The target is the PTS cellobiose transporter subunit IIB from Aerococcus.

Target sequence: MKKVLIVCAGGMSSSLVAKKATALFQTAGKAIEVNATSVYAGQKAIEDDQFDLYLVSPQTRMFFDQLAKFANRMHKPIAKIPPQAYVPLPRQTQMLADLIEVHLENR

Starting nanobody, numbered sequentially along the chain: QVQLVETGGGLVQPGGSLRLSCTASGFPFWIYAMNWVRQAPGKGLEWLSGISYLSDEISYADSVKGRFTISRDNAKNTLYLQMNSLQPDDTAVYFCARPKRALGGLGLDVLYYWGQGTQVTVSS

A model of the two together, with the target as the first chain:
Amino acid sequence: MKKVLIVCAGGMSSSLVAKKATALFQTAGKAIEVNATSVYAGQKAIEDDQFDLYLVSPQTRMFFDQLAKFANRMHKPIAKIPPQAYVPLPRQTQMLADLIEVHLENR
Amino acid sequence: QVQLVETGGGLVQPGGSLRLSCTASGFPFWIYAMNWVRQAPGKGLEWLSGISYLSDEISYADSVKGRFTISRDNAKNTLYLQMNSLQPDDTAVYFCARPKRALGGLGLDVLYYWGQGTQVTVSS
């Protein structure tokens, strides 16, 4: 099971984006789980090396450099999500899934 | 398979302008940083410019800063290089190139996939 964490502003839309991505992977038979959390809890999760990939939502991109310092220390990939991929609709969820797989597969 | 195809080269007079295009296929273009590199006759590769996938990081070699502008259109899977104030020393084959990995960024040392190149000749 690969574990992915979206660092976001919180709220129901971020949880839904994460759930939709997880469901897409489950339907495709891929062992990838996507979760979402706040900036503070996300930074703690990176420091504790809990995930395989970190993503930064459009609303929290000002924290990217800060979070990347911790992720790079743990030798884990971290990437920004463009707004076009951060919508819980089928095409946009596929865009987010593509971003996730490229980084998890080190492509 | 990863494909990069440069177009827009040609013959131009000193002081002129050209716009190069690089059309990408076989990979999710919008996820990758992209770079321009050139090779003048009898010389090594010279990195010119690079752009991150969100276009929020852009860098230029000193030799082209102020004259060349890199841009991308992720909806069209296309990378651009606008070249102004061209001089004979800009005569070269121009390549677009992509790092091997999505985490790869800008600079000659990370580039793995290359186009065939397009010739730019600046001459009277």

All structures and effects on binding described here are computed, not measured.

## Variant 1: G105S

G105 lies in the binder's CDR3 and has no stable contact with the target. Serine here is predicted to destabilize the complex severely, and the starting design remains the reference. The variant has no reliable bound structure. Glycine may allow a backbone turn or a tight fit within the loop that serine cannot match.

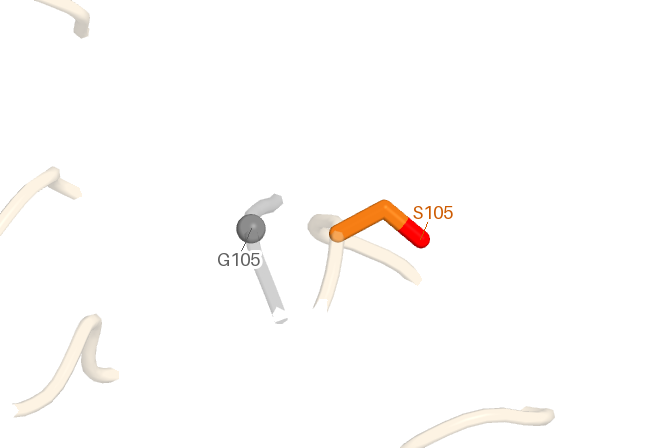
G105S, with the old side chain in gray and the new one in orange; target residues, blue in close-ups, are too distant to appear here. These views use one predicted model apiece and draw its polar contacts as dashes; the text counts only contacts that most of the models share.

## Variant 2: Y53F + L103F

In CDR2, Y53 hydrogen bonds to the backbone of target K80, while L103 in CDR3 rests against target P77 and H103. With phenylalanine at both positions, predicted affinity decreases sharply, and the pair is dropped. The binder cannot be placed with confidence. Either the missing tyrosine hydroxyl or the bulkier ring at 103 could be responsible.

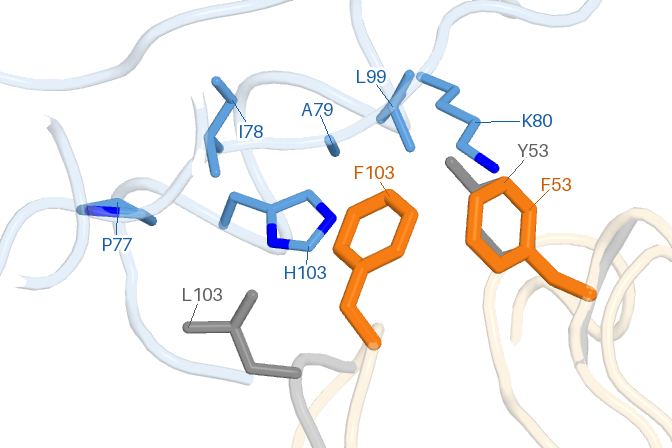
Y53F + L103F laid onto the reference pose, near target P77, K80 and H103.

## Variant 3: L54V

L54 in CDR2 lies against target K80 and P82. Shortening it to valine leaves predicted affinity about the same, and the reference keeps leucine. V54 only grazes target R61, K80 and P82, which suggests that close packing at this position contributes little.

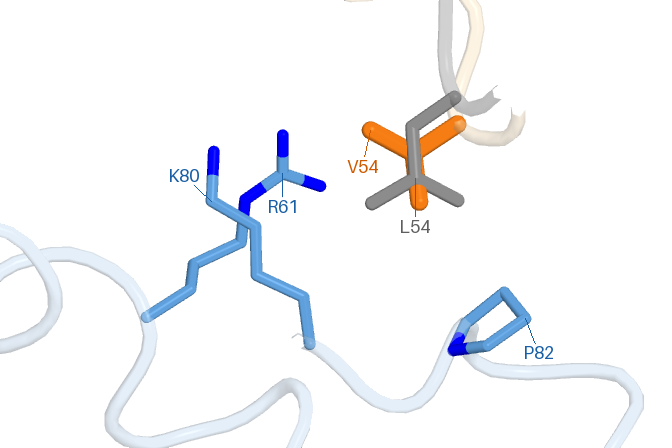
L54V beside target R61, K80 and P82.

## Variant 4: P28A + L103I

P28 in CDR1 just brushes target V102, and binder L103 contacts target P77 and H103. The variant is predicted to bind far worse and is set aside. No dependable binding mode emerges. Losing proline could loosen CDR1, and the β-branch of isoleucine could fit poorly at 103, but the two effects cannot be separated.

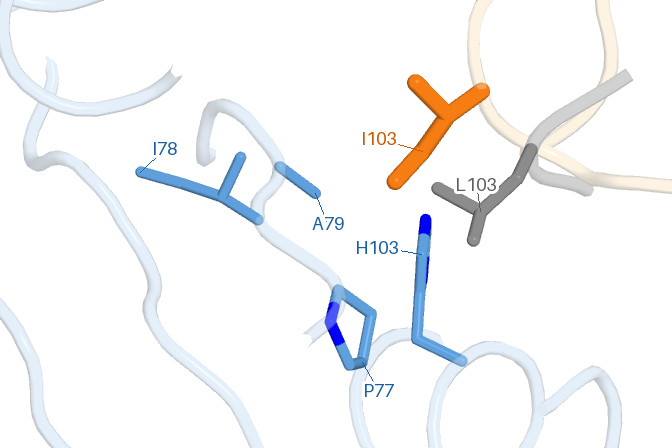
L103I with target P77, I78, A79 and H103.

## Variant 5: L103Q

Binder L103 offers target P77 and H103 a purely nonpolar side chain. Glutamine is predicted to stabilize the complex, and this variant becomes the reference. Q103 keeps both packing partners and adds a hydrogen bond to target H103, although binder I31 loses its contact with target D98. The amide probably suits a histidine neighbor, which offers polar ring nitrogens as well as a surface to lean on.

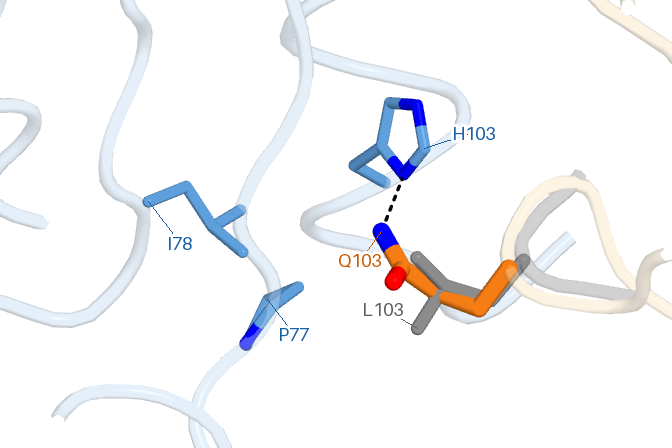
L103Q next to target P77, I78 and H103.

## Variant 6: I31V

I31 in CDR1 sits against L99 and V102 on a target helix. Valine is only one carbon smaller, yet the variant is far inferior by the score, so isoleucine stays. The bound arrangement becomes uncertain. A plausible reading is that this hydrophobic patch needs the full reach of isoleucine.

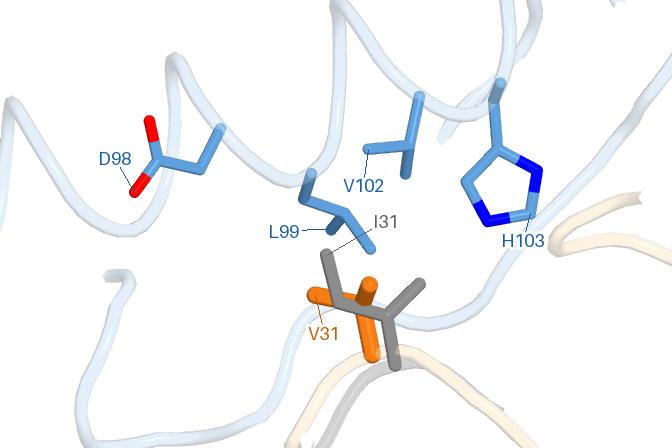
I31V and target D98, L99, V102 and H103.

## Variant 7: A102E

A102 in CDR3 forms a backbone-to-backbone hydrogen bond with target R107. Predicted affinity decreases steeply with glutamate, which is not retained. There is no trustworthy complex to inspect. An acid near arginine might look attractive, but a backbone bond holds the two chains close and may leave no room for a long, charged side chain.

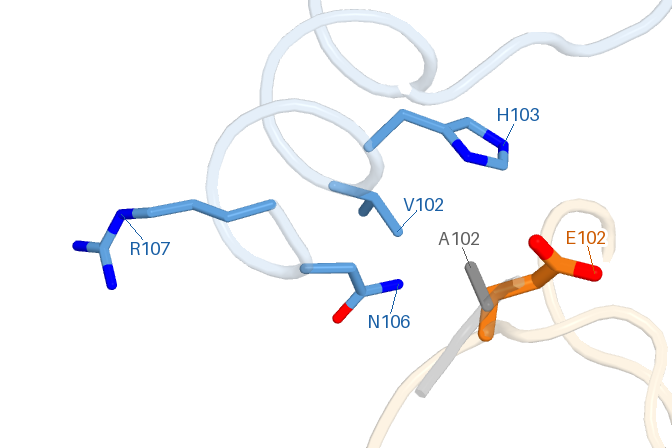
A102E among target V102, H103, N106 and R107.

## Variant 8: Y53R + L54R

Binder Y53 bonds to the backbone of target K80, and its neighbor L54 touches target K80 and P82. Two arginines here are predicted to destabilize the complex greatly, leaving the reference unchanged. The variant finds no well-defined position on the target. Repulsion is a reasonable suspicion, since the new positive charges would lie near target K80 and R61.

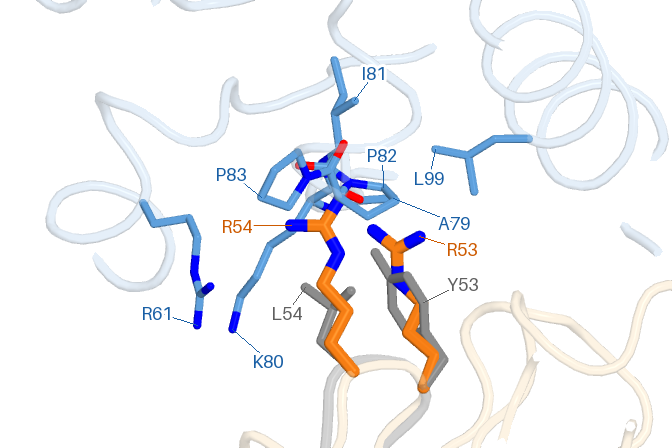
Y53R + L54R superimposed on the reference pose, with target R61, K80 and P82 nearby.

## Variant 9: Q103Y

Binder Q103 lies against target P77 and H103 and hydrogen bonds to the histidine. The tyrosine variant is predicted to bind much worse, so glutamine remains. Its contacts cannot be assigned reliably. Tyrosine can also form hydrogen bonds, but its rigid ring is probably too large for this spot and holds the polar group farther out.

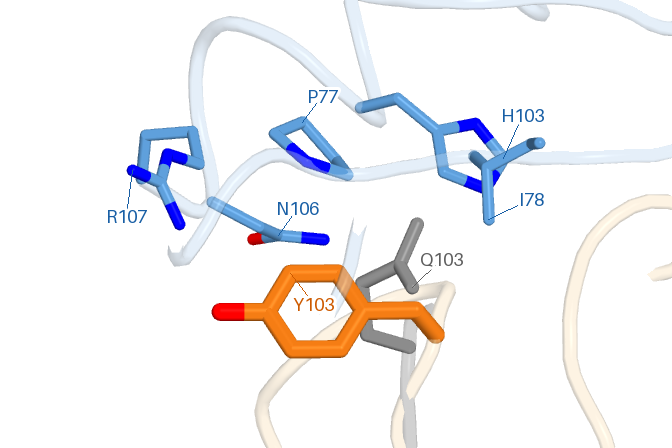
Q103Y near target P77, I78, H103, N106 and R107.

## Variant 10: Y32E + Y53R

Y32 in CDR1 leans on target R107 and bonds to its backbone, while binder Y53 bonds to the backbone of target K80. Replacing both gives a variant far inferior by the score, and it is discarded. No convincing interface is modelled. Trading two aromatic rings for flexible, charged side chains may remove support from two loops at once, though the share of each is unknown.

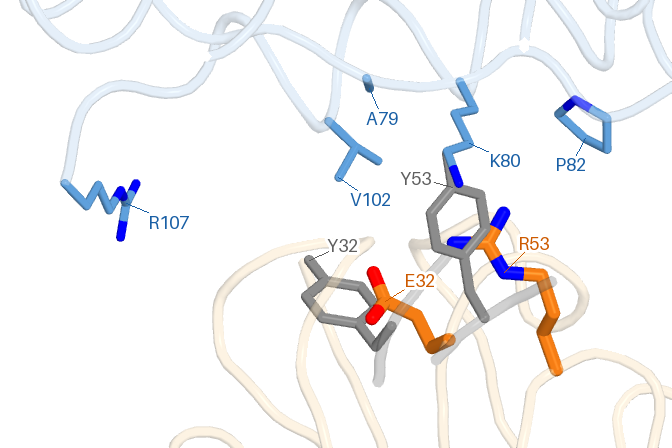
Y32E + Y53R with target A79, K80, P82, V102 and R107.

## Variant 11: Y53Q + R101Q

R101 in CDR3 contacts target N106 and R107 and hydrogen bonds to N106; binder Y53 holds the backbone of target K80. Predicted affinity decreases with the two glutamines, and neither is kept. Q53 has no lasting target contact, and Q101 retains only its packing against N106. Both positions lose a hydrogen bond, so either could account for the decline.

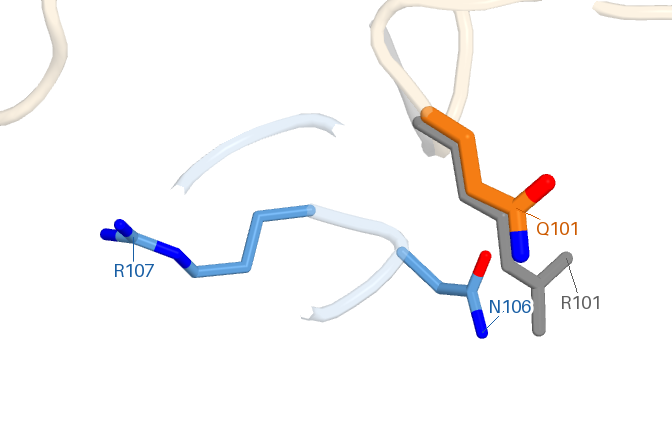
R101Q beside target N106 and R107.

## Variant 12: Y112A

Y112 in CDR3 makes no consistent contact with the target. The alanine variant is superior by the score and becomes the reference, now carrying L103Q + Y112A. A112 does not engage the target either, so direct contacts do not explain the gain. Removing the large ring may let CDR3 settle differently.

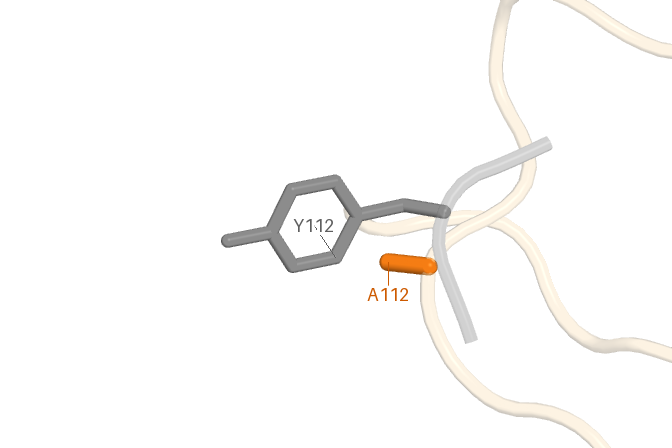
Y112A, with no target residue close enough to be drawn.

## Variant 13: Q103M

In this reference, binder Q103 touches target P77 and H103 and hydrogen bonds to both H103 and the I78 backbone. Methionine is predicted to destabilize the complex and is not adopted. M103 keeps only the P77 contact, and binder R101 loses its bond to the backbone of target N106. Since methionine is about as long as glutamine, the missing amide is the likely cause.

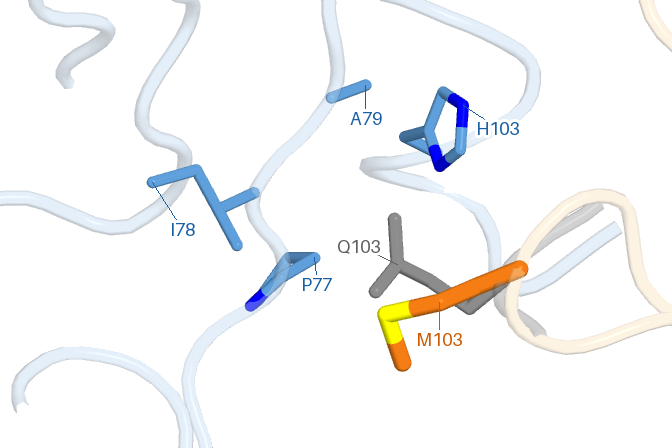
Q103M with target P77, I78, A79 and H103.

## Variant 14: D56L + R101Q

D56 in CDR2 forms salt bridges with target R61 and K80. Binder R101 lies along target N106 and R107, bonding to the side chain and backbone of N106. The double replacement is predicted to bind far worse, and the reference stands.

L56 no longer engages the target, whereas Q101 keeps all but the backbone bond. Elsewhere, binder L54 loses target K80, and binder Q103 loses target P77 and I78. The vanished salt bridges are the likelier cause, although D56L is not tested alone.

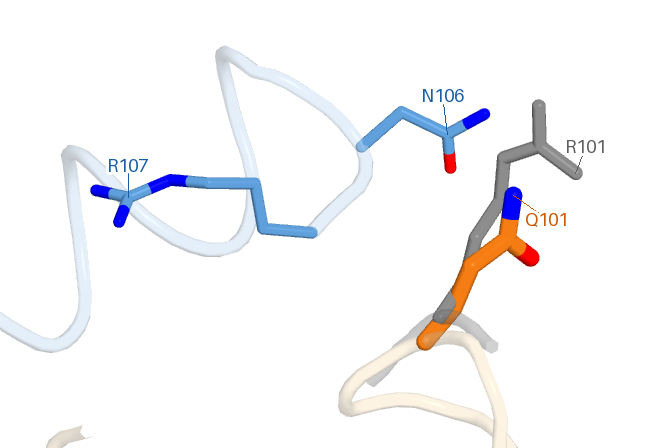
R101Q and its target neighbors N106 and R107.

## Variant 15: Q103L

This replacement restores the starting leucine in place of binder Q103, which contacts target P77 and bonds to target I78 and H103. Predicted affinity decreases, so Q103 is carried forward. L103 touches only H103. Binder D56 also loses its salt bridge to target R61, and binder R101 its bond to the backbone of target N106. As with methionine, a nonpolar side chain seems unable to stand in for the amide.

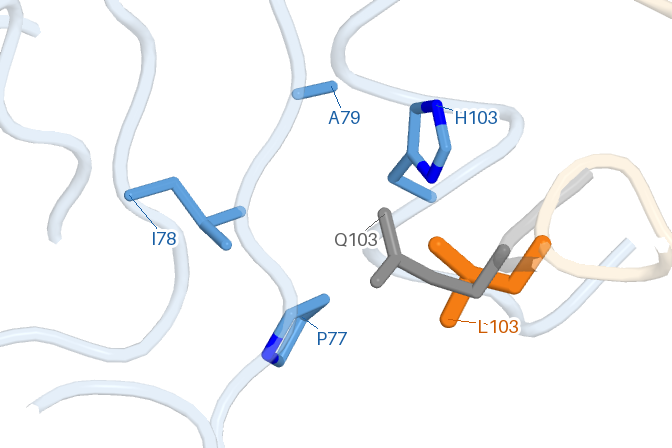
Q103L alongside target P77, I78, A79 and H103.

## Variant 16: Y32F + R101S

In the current reference, binder Y32 rests on target R107 without a hydrogen bond, and binder R101 bonds to target N106 while touching N106 and R107. The variant is about equal by the score and does not displace the reference. F32 contacts target V102 and R107, and S101 only R107. The hydroxyl at 32 and the bonds to N106 appear dispensable here, although opposing effects could be cancelling.

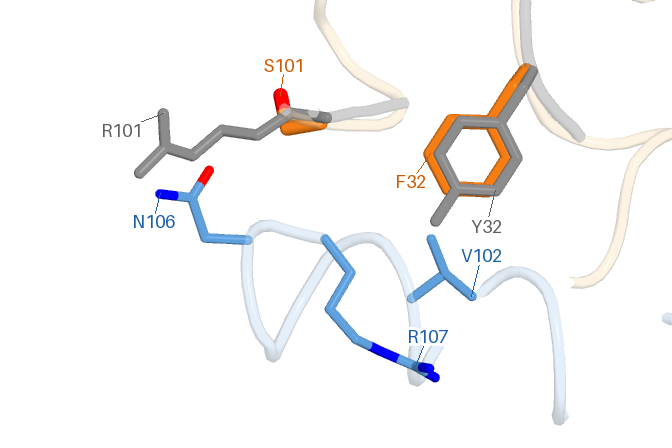
Y32F + R101S near target V102, N106 and R107.

## Variant 17: Y53W + K100I

Binder Y53 lies against target K80 and bonds to its backbone, while K100 in CDR3 only skims target R107. These replacements are predicted to destabilize the complex strongly, and both are dropped. The binder's placement is too uncertain to read contacts from. Tryptophan may fail to reproduce the shape and hydrogen bond of tyrosine, or isoleucine may disturb CDR3.

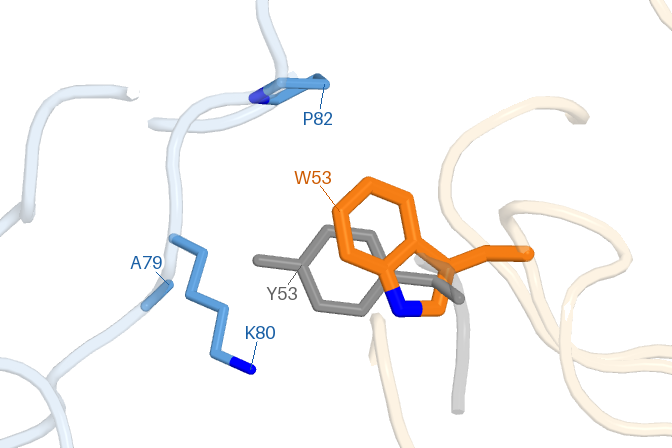
Y53W with target A79, K80 and P82.

## Variant 18: A33S + R101S

A33 in CDR1 has no persistent target contact, while binder R101 touches target N106 and R107 and hydrogen bonds to N106. With two serines, predicted affinity increases, and the variant becomes the reference. S33 also makes no stable contact, and S101 keeps only R107, so the contacts do not explain the improvement.

R101S gives no net change when paired with Y32F. The difference could reflect a benefit of S33 to loop structure, a cost of F32, or both.

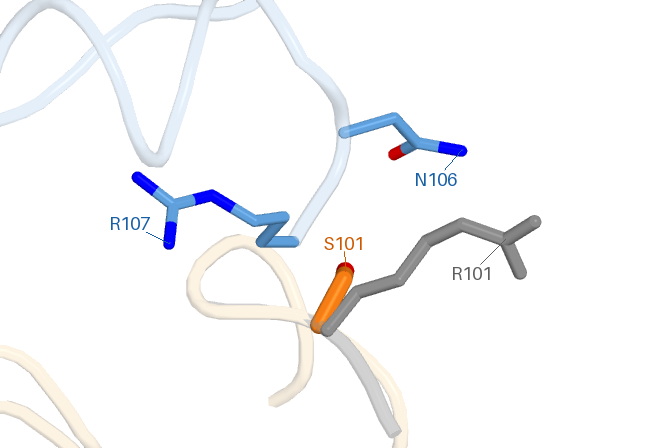
R101S next to target N106 and R107.

## What the target asks of a binder

The best design carries A33S + R101S + L103Q + Y112A and is predicted to bind far better than the start, with a confidently modelled interface.

Final sequence: QVQLVETGGGLVQPGGSLRLSCTASGFPFWIYSMNWVRQAPGKGLEWLSGISYLSDEISYADSVKGRFTISRDNAKNTLYLQMNSLQPDDTAVYFCARPKSAQGGLGLDVLAYWGQGTQVTVSS

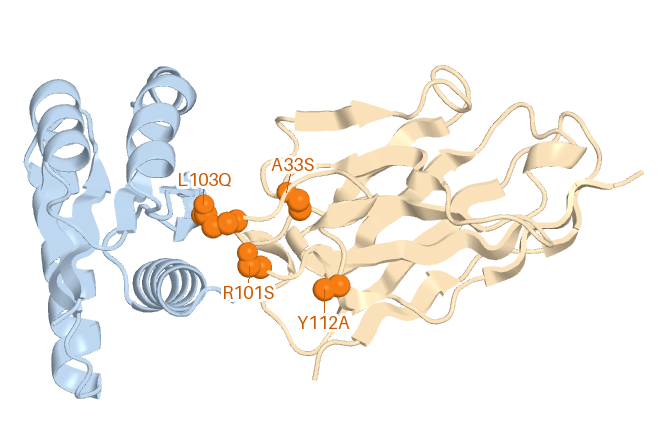
The whole final complex, with the target in pale blue, the binder in pale orange and the side chains that differ from the start as orange spheres.

The predictions favor a hydrophobic CDR1, with W30 on target P82 and M95, a full-length I31 on target L99 and V102, and an aromatic ring at 32 against target V102 and R107. In CDR2 they favor Y53, bonded to the backbone of target K80, and an acid at 56 paired with that lysine. Every variant altering either position scores worse, though always with a second replacement present. Position 54 accepts leucine or valine.

In CDR3, the best-supported preference is glutamine at 103, which fits against target P77 and hydrogen bonds to target H103 and the I78 backbone. Small residues are favored nearby: A102 for its backbone bond to target R107, and G105 and A112, which matter without direct contact. Serine can serve at 101.

The predictions argue against shortening I31, placing glutamate at 102 or serine at 105, and using a nonpolar or aromatic residue at 103. The paired replacements also caution against adding positive charge to CDR2, or removing its acid, opposite target R61 and K80.